The target was a winged helix DNA-binding domain-containing protein from Actinomycetes.

Target sequence: MDGLDPVLNPPKRLAAIAMVGASTSCDFTFLRDHLGLGDSDLSKHMSALADAGYVAVRKSGHGRGSSTSYAVTGAGRKAYARHREALTALLAVHLPEDEGRRTRRTG

Starting nanobody sequence: EVQLVESGGGLVQPGRSLTLSCAASGFTSDIIAAGWYRQAPGKQRELVAAITRAGTFYADSVKGRFTISRDNAKNSIYLQMNSLRPEDTALYYCAADLRNEPGYPYWGQGTQVTVSS

Computed backbone of the complex, before any changes:
């Protein structure tokens, strides 16, 4: 379906970009704890979002144990909105048992 | 110092085309997303088109008429605007998000596009 974004298909990754988009900045620890992910799994998801250009990443402090925070880019907000619209349309298409429902109703 | 400088705006008749250019310099990290926004007098600034590694995105009002592209070798972002309409009249801004600066998109000063008979 046009509009489904492979980067956003994994459920926890979709949740992650949604959480980052709900605030102007969101750190790794907050995301990890609220998504119930391990460090490695969250890092993989956030790297995929960053590589796609959907989130910007800031690392602060010394070493890996310091802090990392994220913000959604303008393109990321648009990609998320598009993906949600496509999912909604997909679910609407698969509601009826009869594929002909859109133009008539039959028993 | 990060700088985005737009060019290519002007006064054109309806149905004509323009190409906007955005020259980017002074980055402290990779540009991960770039886009064009526009603002007409008395209106809120709106996203017109955006480009990332994952693809391109367009406002519904410009789909099929405008094309965004990026030339990494020239550090430039372009907006090809075809079939211009009076409602496309606005100040057009280039914007960029850097990988290591969350929450701080950089903006150009804008280039005026006026579509009038």
């Amino acid at each position: 379906m046009d509009g489904l974004d492979p980067v956003l298909n994994p459920p926890k990754r979709l949740a992650a970009i949604a959480m980052v988009g709900a605030s102007t900045s969101c750190d790794f620890t907050f995301l990890r704890d609220h998504l119930g992910l391990g460090d490695s799994d969250l890092s993989k998801h956030m790297s995929a979002l960053a590589d796609a250009g959907y989130v910007a990443v800031r690392k602060s402090g010394h070493g890996r144990g310091s802090s990392t925070s994220y913000a959604v880019t303008g393109a990321g907000r648009k990609a998320y909105a598009r993906h949600r619209e496509a999912l909604t349309a997909l679910l609407a298409v698969h509601l009826p048992e009869d594929e002909g429902r859109r133009t008539r109703r039959t028993g | 110092e990060v700088q985005l400088v737009e060019s290519g705006g002007g006064l054109v008749q309806p149905g004509r085309s323009l190409t906007l250019s955005c020259a980017a310099s002074g980055f402290t990290s990779d540009i991960i997303a770039a886009g064009w926004y526009r603002q007409a007098p008395g209106k809120q600034r709106e996203l017109v088109a955006a480009i990332t590694r994952a693809g391109t995105f367009y406002a519904d009002s410009v789909k099929g008429r405008f094309t965004i592209s990026r030339d990494n070798a020239k550090n430039s972002i372009y907006l090809q605007m075809n079939s211009l309409r009076p409602e496309d009249t606005a100040l057009y801004y280039c914007a960029a998000d850097l990988r290591n600066e969350p929450g701080y998109p950089y903006w150009g000063q804008g280039t005026q596009v006026t579509v009038s008979s």

All structures and binding effects described here were computed, and would need experiments to confirm them.

The first trial, A34M/A54M, replaced alanines in CDR1 and CDR2 of a starting design that had no reliable placement on the target. It gave a large predicted gain and became the reference. Binder M54 now lay against target V7, A52 and Y54, while M34 made no consistent contact. Plausibly M54 covered a hydrophobic patch and M34 filled the nanobody's core, though their contributions were not separated.

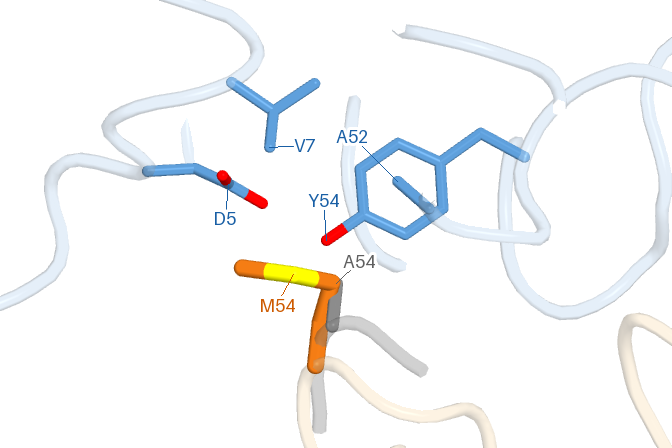
A54M beside target D5, V7, A52 and Y54, with the old side chain gray, the new one orange and target residues blue. Only one of the repeated predictions is pictured each time, with dashes for its possible hydrogen bonds; a bond that most other predictions lack is treated as absent in the text.

Next, I32S/T52W changed binder I32, which rested on target G53 and A56, and T52, which touched target G53 and hydrogen-bonded to the A52 backbone. The variant was a far poorer predicted binder, with no dependable pose. Serine may have offered too little nonpolar surface, or tryptophan too much bulk so near the target backbone.

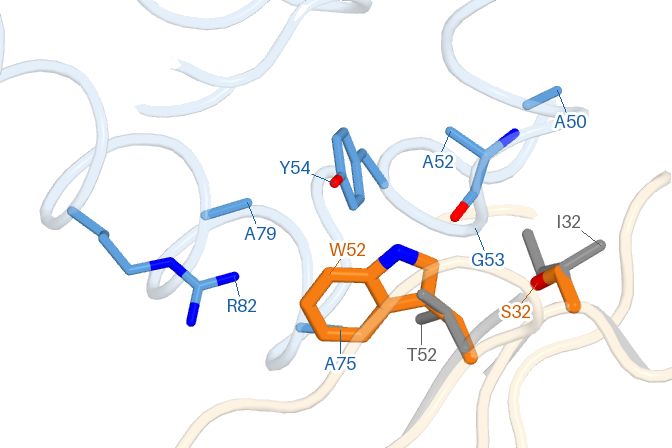
T52W and I32S laid onto the reference pose, near target A52, G53 and Y54.

M54I/R99K altered the methionine on target V7, A52 and Y54, along with a CDR3 arginine that touched target A50, formed a salt bridge with D51 and paired backbones with V57. A large predicted loss followed, and the complex became uncertain. Both mutations kept the general chemistry, so shape and reach probably mattered at one or both sites.

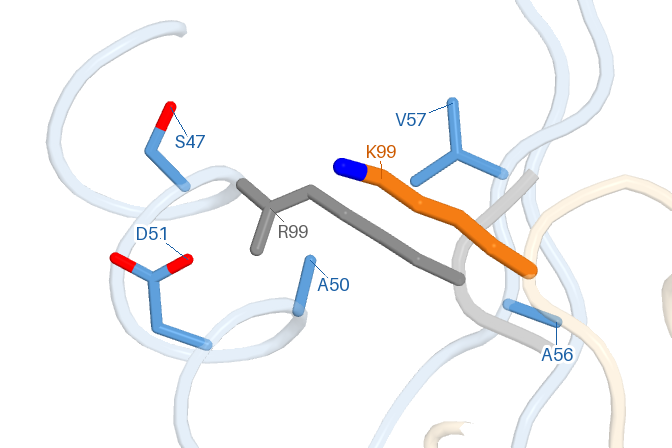
R99K with target S47, A50, D51, A56 and V57.

Binder Y58 and A59, changed in Y58Q/A59W, had only grazed target K78. This was a poorer predicted binder. Q58 remained marginal and W59 settled against the lysine, but binder L47 lost its contact with K78, and P102 its contact with target Y70. The new packing apparently did not repay what was disturbed.

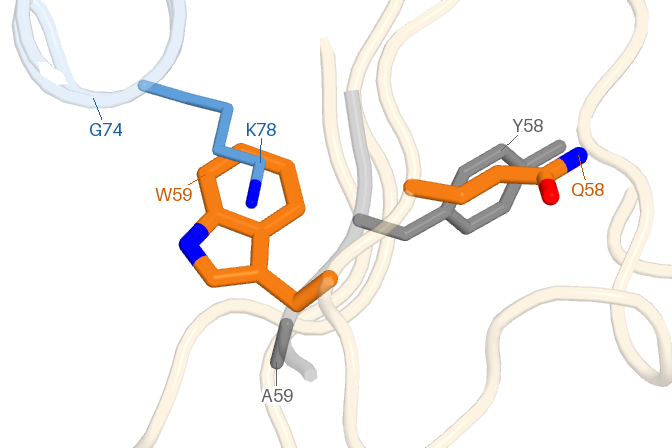
A59W and Y58Q near target G74 and K78.

In I32T/A50L, the original isoleucine lay on target G53 and A56, and the binder's A50 on target A75. The predicted loss was large, and no clear binding mode remained. Threonine could have weakened a hydrophobic contact, while leucine could have crowded a close approach between two alanines.

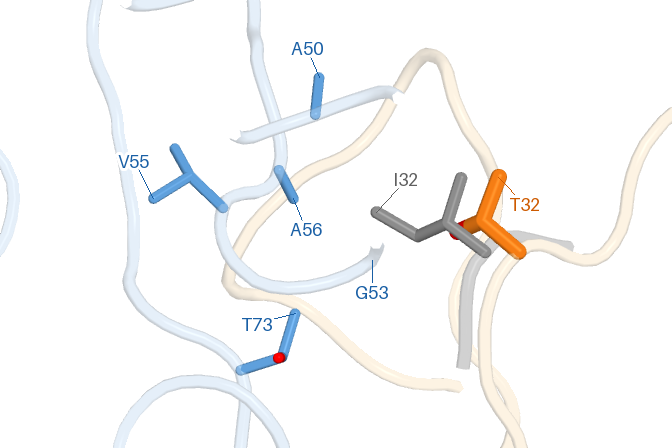
I32T superimposed on the reference pose, beside target G53, A56 and T73.

The sixth trial, D30S/D97E, replaced two binder aspartates: D30 had no persistent partner, and D97 touched target T73. The result was a predicted gain, and it became the reference, carrying A34M/A54M with it. S30 still made no steady contact, but E97 kept T73 and hydrogen-bonded to the target G74 backbone. Binder I32 and A33 also reached T73, and N100 gained a backbone hydrogen bond to target R58. Glutamate's extra methylene may have helped seat the loops, although D30S could have contributed.

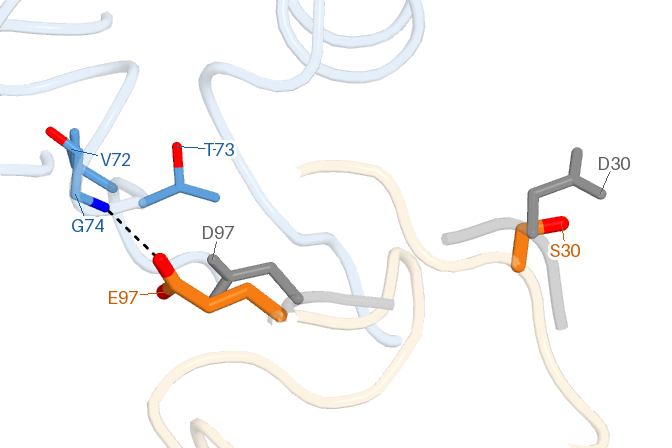
D97E and D30S, with target V72, T73 and G74.

F57Y/P102V involved two broadly engaged residues. Binder F57 lay among target Y54, A75, K78, A79 and R82, and P102 against target A56, V57, R58, Y70 and A71. The pair brought a large predicted loss. Y57 kept its neighbours and hydrogen-bonded to Y54, but V102 merely brushed target K59. Binder I32 lost target A56 and T73, and A33 lost T73. New backbone hydrogen bonds, from binder Y58 to target K78 and binder G103 to target R58, seemingly could not replace that packing.

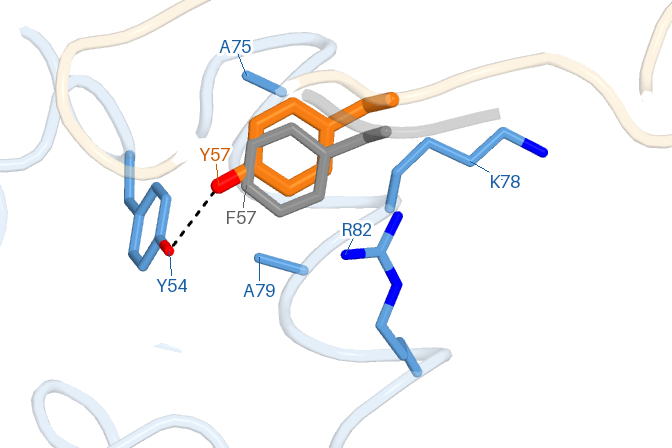
F57Y among target Y54, A75, K78, A79 and R82.

A50L/F57L put leucines in place of the alanine on target A75 and the phenylalanine spanning target Y54 and the A75 to R82 helix. It made a much poorer predicted binder that could not be placed reliably. Both variants containing A50L had now behaved this way, which suggested limited room there, though each carried another mutation.

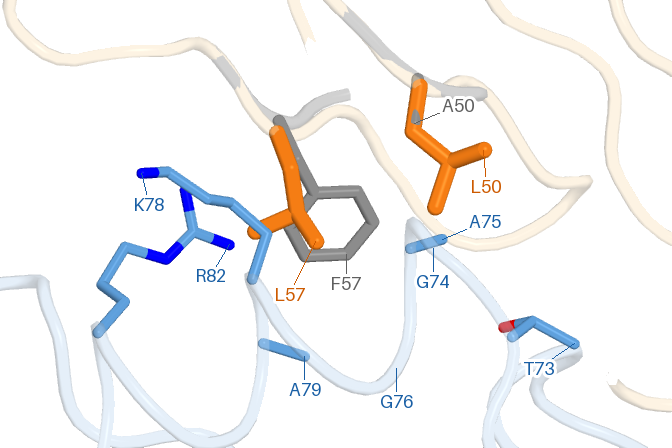
F57L and A50L laid onto the reference pose, near target A75, K78, A79 and R82.

With M54T/Y58K, the mutations fell on the methionine covering target V7, A52 and Y54 and the tyrosine skimming target K78. There was a large predicted loss and no trustworthy pose. Threonine was perhaps too short for the patch, and the added lysine may have been repelled by K78.

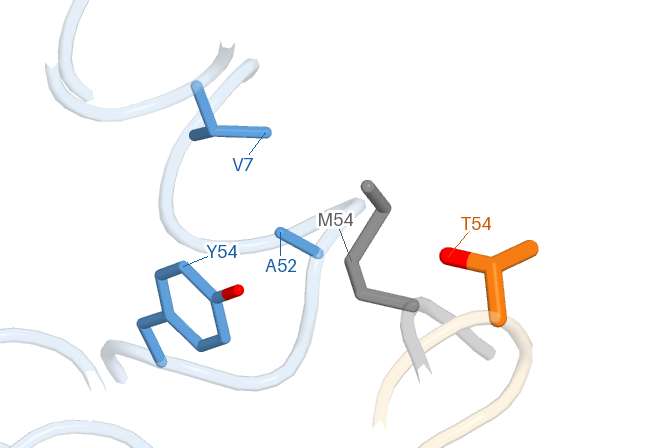
M54T overlaid on the reference pose, with target V7, A52 and Y54.

R99Y/N100W changed neighbours in CDR3: the arginine engaging target A50, D51 and V57, and the asparagine with a backbone hydrogen bond to target R58. The variant was a far poorer predicted binder. It adopted a different pose, with Y99 against R58 and W100 lacking a steady partner. Losing the salt bridge while adding two aromatic side chains may have undone the loop's fit.

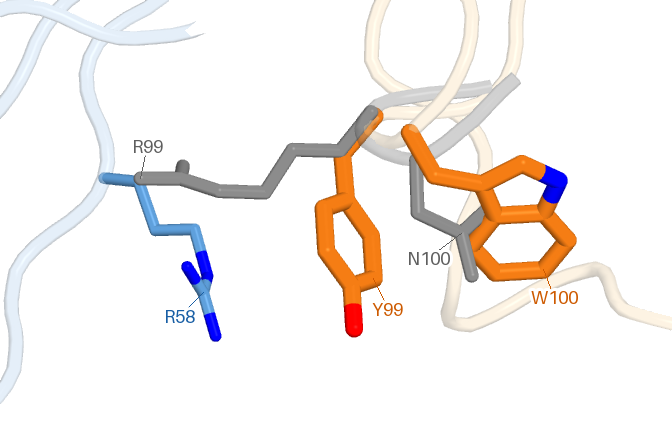
R99Y and N100W near target R58, with the old binder laid onto the new pose.

In CDR2, T52F/R53S replaced residues hydrogen-bonded to the target backbone, T52 at A52 and R53 at D51. Here the predicted loss was large, leaving the binding mode unresolved. A phenylalanine side chain could not supply such a bond, and serine probably lacked arginine's reach.

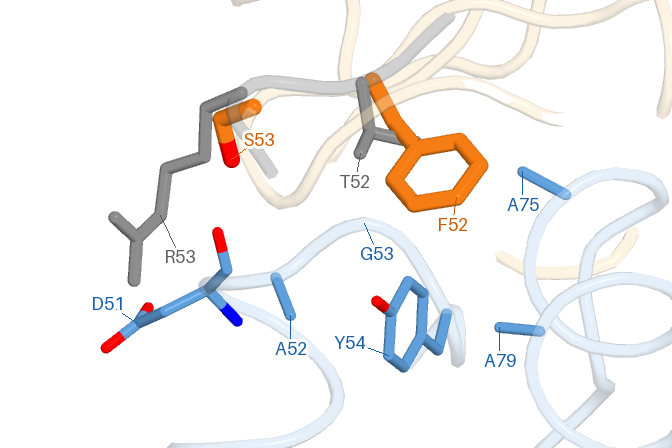
T52F and R53S placed on the reference pose, near target D51, A52 and G53.

F57W/E101W exchanged the phenylalanine on target Y54 and the adjoining helix, and a glutamate only lightly touching target A56 and R58. A much poorer predicted binder resulted. W57 retained the same partners and W101 formed a backbone-to-backbone hydrogen bond with target V57, yet binder I32 lost target A56 and T73, and A33 lost T73. The same contacts had vanished with F57Y/P102V, hinting that a larger residue at binder position 57 lifted CDR1 away.

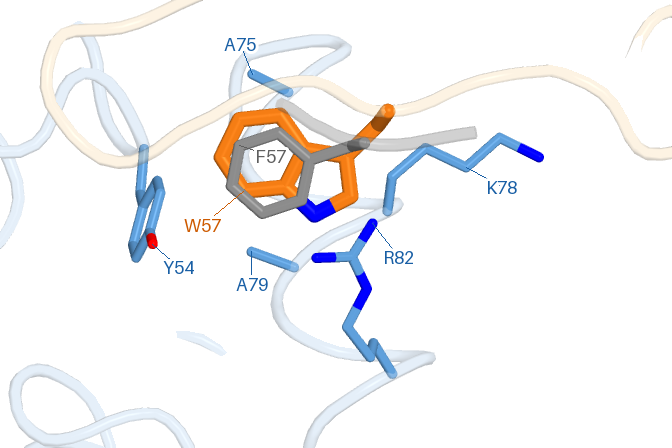
F57W with target Y54, A75, K78, A79 and R82.

I32A/R99A shortened the isoleucine on target G53, A56 and T73 and the arginine on target A50, D51 and V57. It produced a large predicted loss, without a well-defined complex. Removing nonpolar packing and a salt bridge together likely left too little to hold the loops in place.

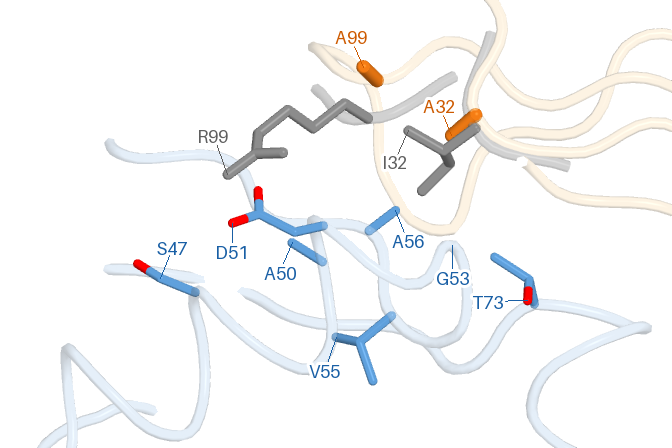
I32A and R99A laid onto the reference pose, near target D51, G53, A56 and T73.

T52V/M54G changed the threonine bonded to the target A52 backbone and the methionine against target V7, A52 and Y54. This variant was a far poorer predicted binder, and its placement was uncertain. Valine resembled threonine in shape but lacked its hydroxyl, while glycine left no side chain to cover the patch; either could have been responsible.

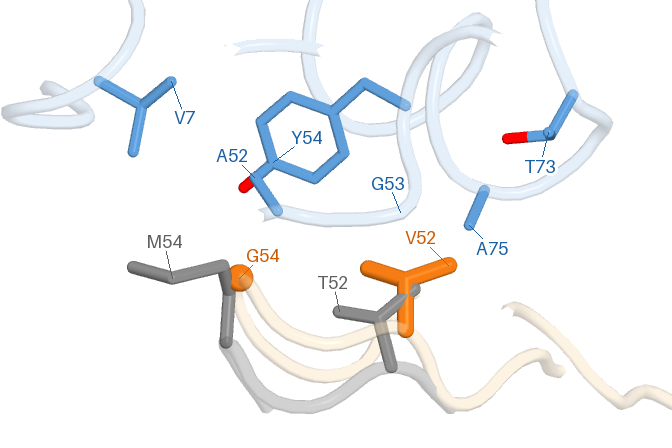
T52V and M54G superimposed on the reference pose, near target V7, A52, G53 and Y54.

Before A33T/R53N, binder A33 touched target T73 and R53 hydrogen-bonded to the target D51 backbone. The outcome was a large predicted loss. T33 kept T73 and added target A75, whereas N53 only skimmed target D51 and A52. The missing hydrogen bond was a plausible cause, although crowding by the threonine could not be excluded.

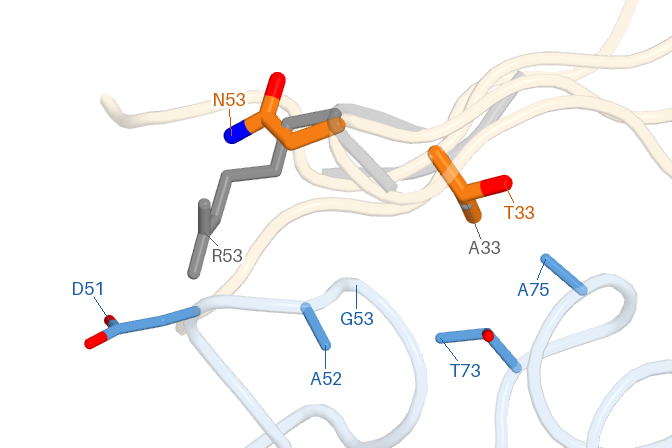
A33T and R53N with target D51, A52, G53, T73 and A75.

I32P/E97D replaced the isoleucine on target G53, A56 and T73 and the glutamate contacting target T73 and G74. The predicted loss was large, and no reliable pose emerged. Aspartate had supported a defined complex earlier, so proline's constraint on CDR1 probably played a part, perhaps compounded by the shorter acid.

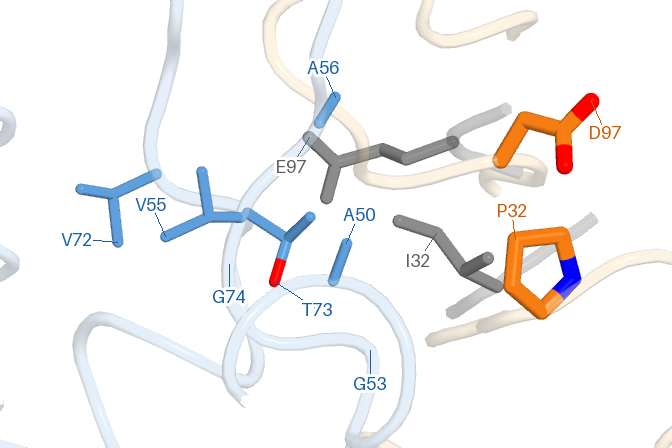
I32P and E97D laid onto the reference pose, near target G53, A56, T73 and G74.

The best design overall was the reference from the sixth trial, D30S/A34M/A54M/D97E. It was a far better predicted binder than the start, with a confidently modelled interface.

Final sequence: EVQLVESGGGLVQPGRSLTLSCAASGFTSSIIAMGWYRQAPGKQRELVAAITRMGTFYADSVKGRFTISRDNAKNSIYLQMNSLRPEDTALYYCAAELRNEPGYPYWGQGTQVTVSS

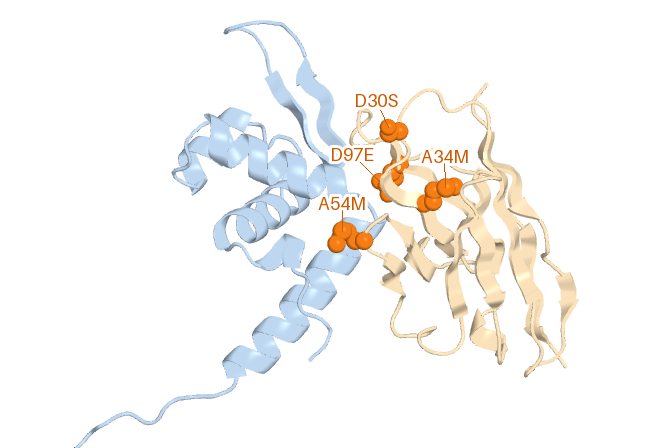
The final complex, with the target pale blue, the binder pale orange and side chains differing from the start as orange spheres.

Taken together, the predictions favored closely fitted nonpolar side chains: binder M54 on target V7, A52 and Y54; F57 against target Y54 and the A75 to R82 helix; I32 across target G53, A56 and T73; and P102 on the target's strands. Small alanines at binder positions 33 and 50 sat against target T73 and A75, with framework L47 on target G74 and K78. The favored polar residues were T52, R53 and E97, all hydrogen-bonded to the target backbone, and R99, paired with target D51, while N100 added a backbone hydrogen bond to target R58.

Because mutations came in pairs, these individual preferences remained inferences. The predictions argued against adding bulk at binder positions 50 and 52, shortening 32, 53, 54 or 99, resizing the ring at 57, and trading broad packing for extra hydrogen bonds.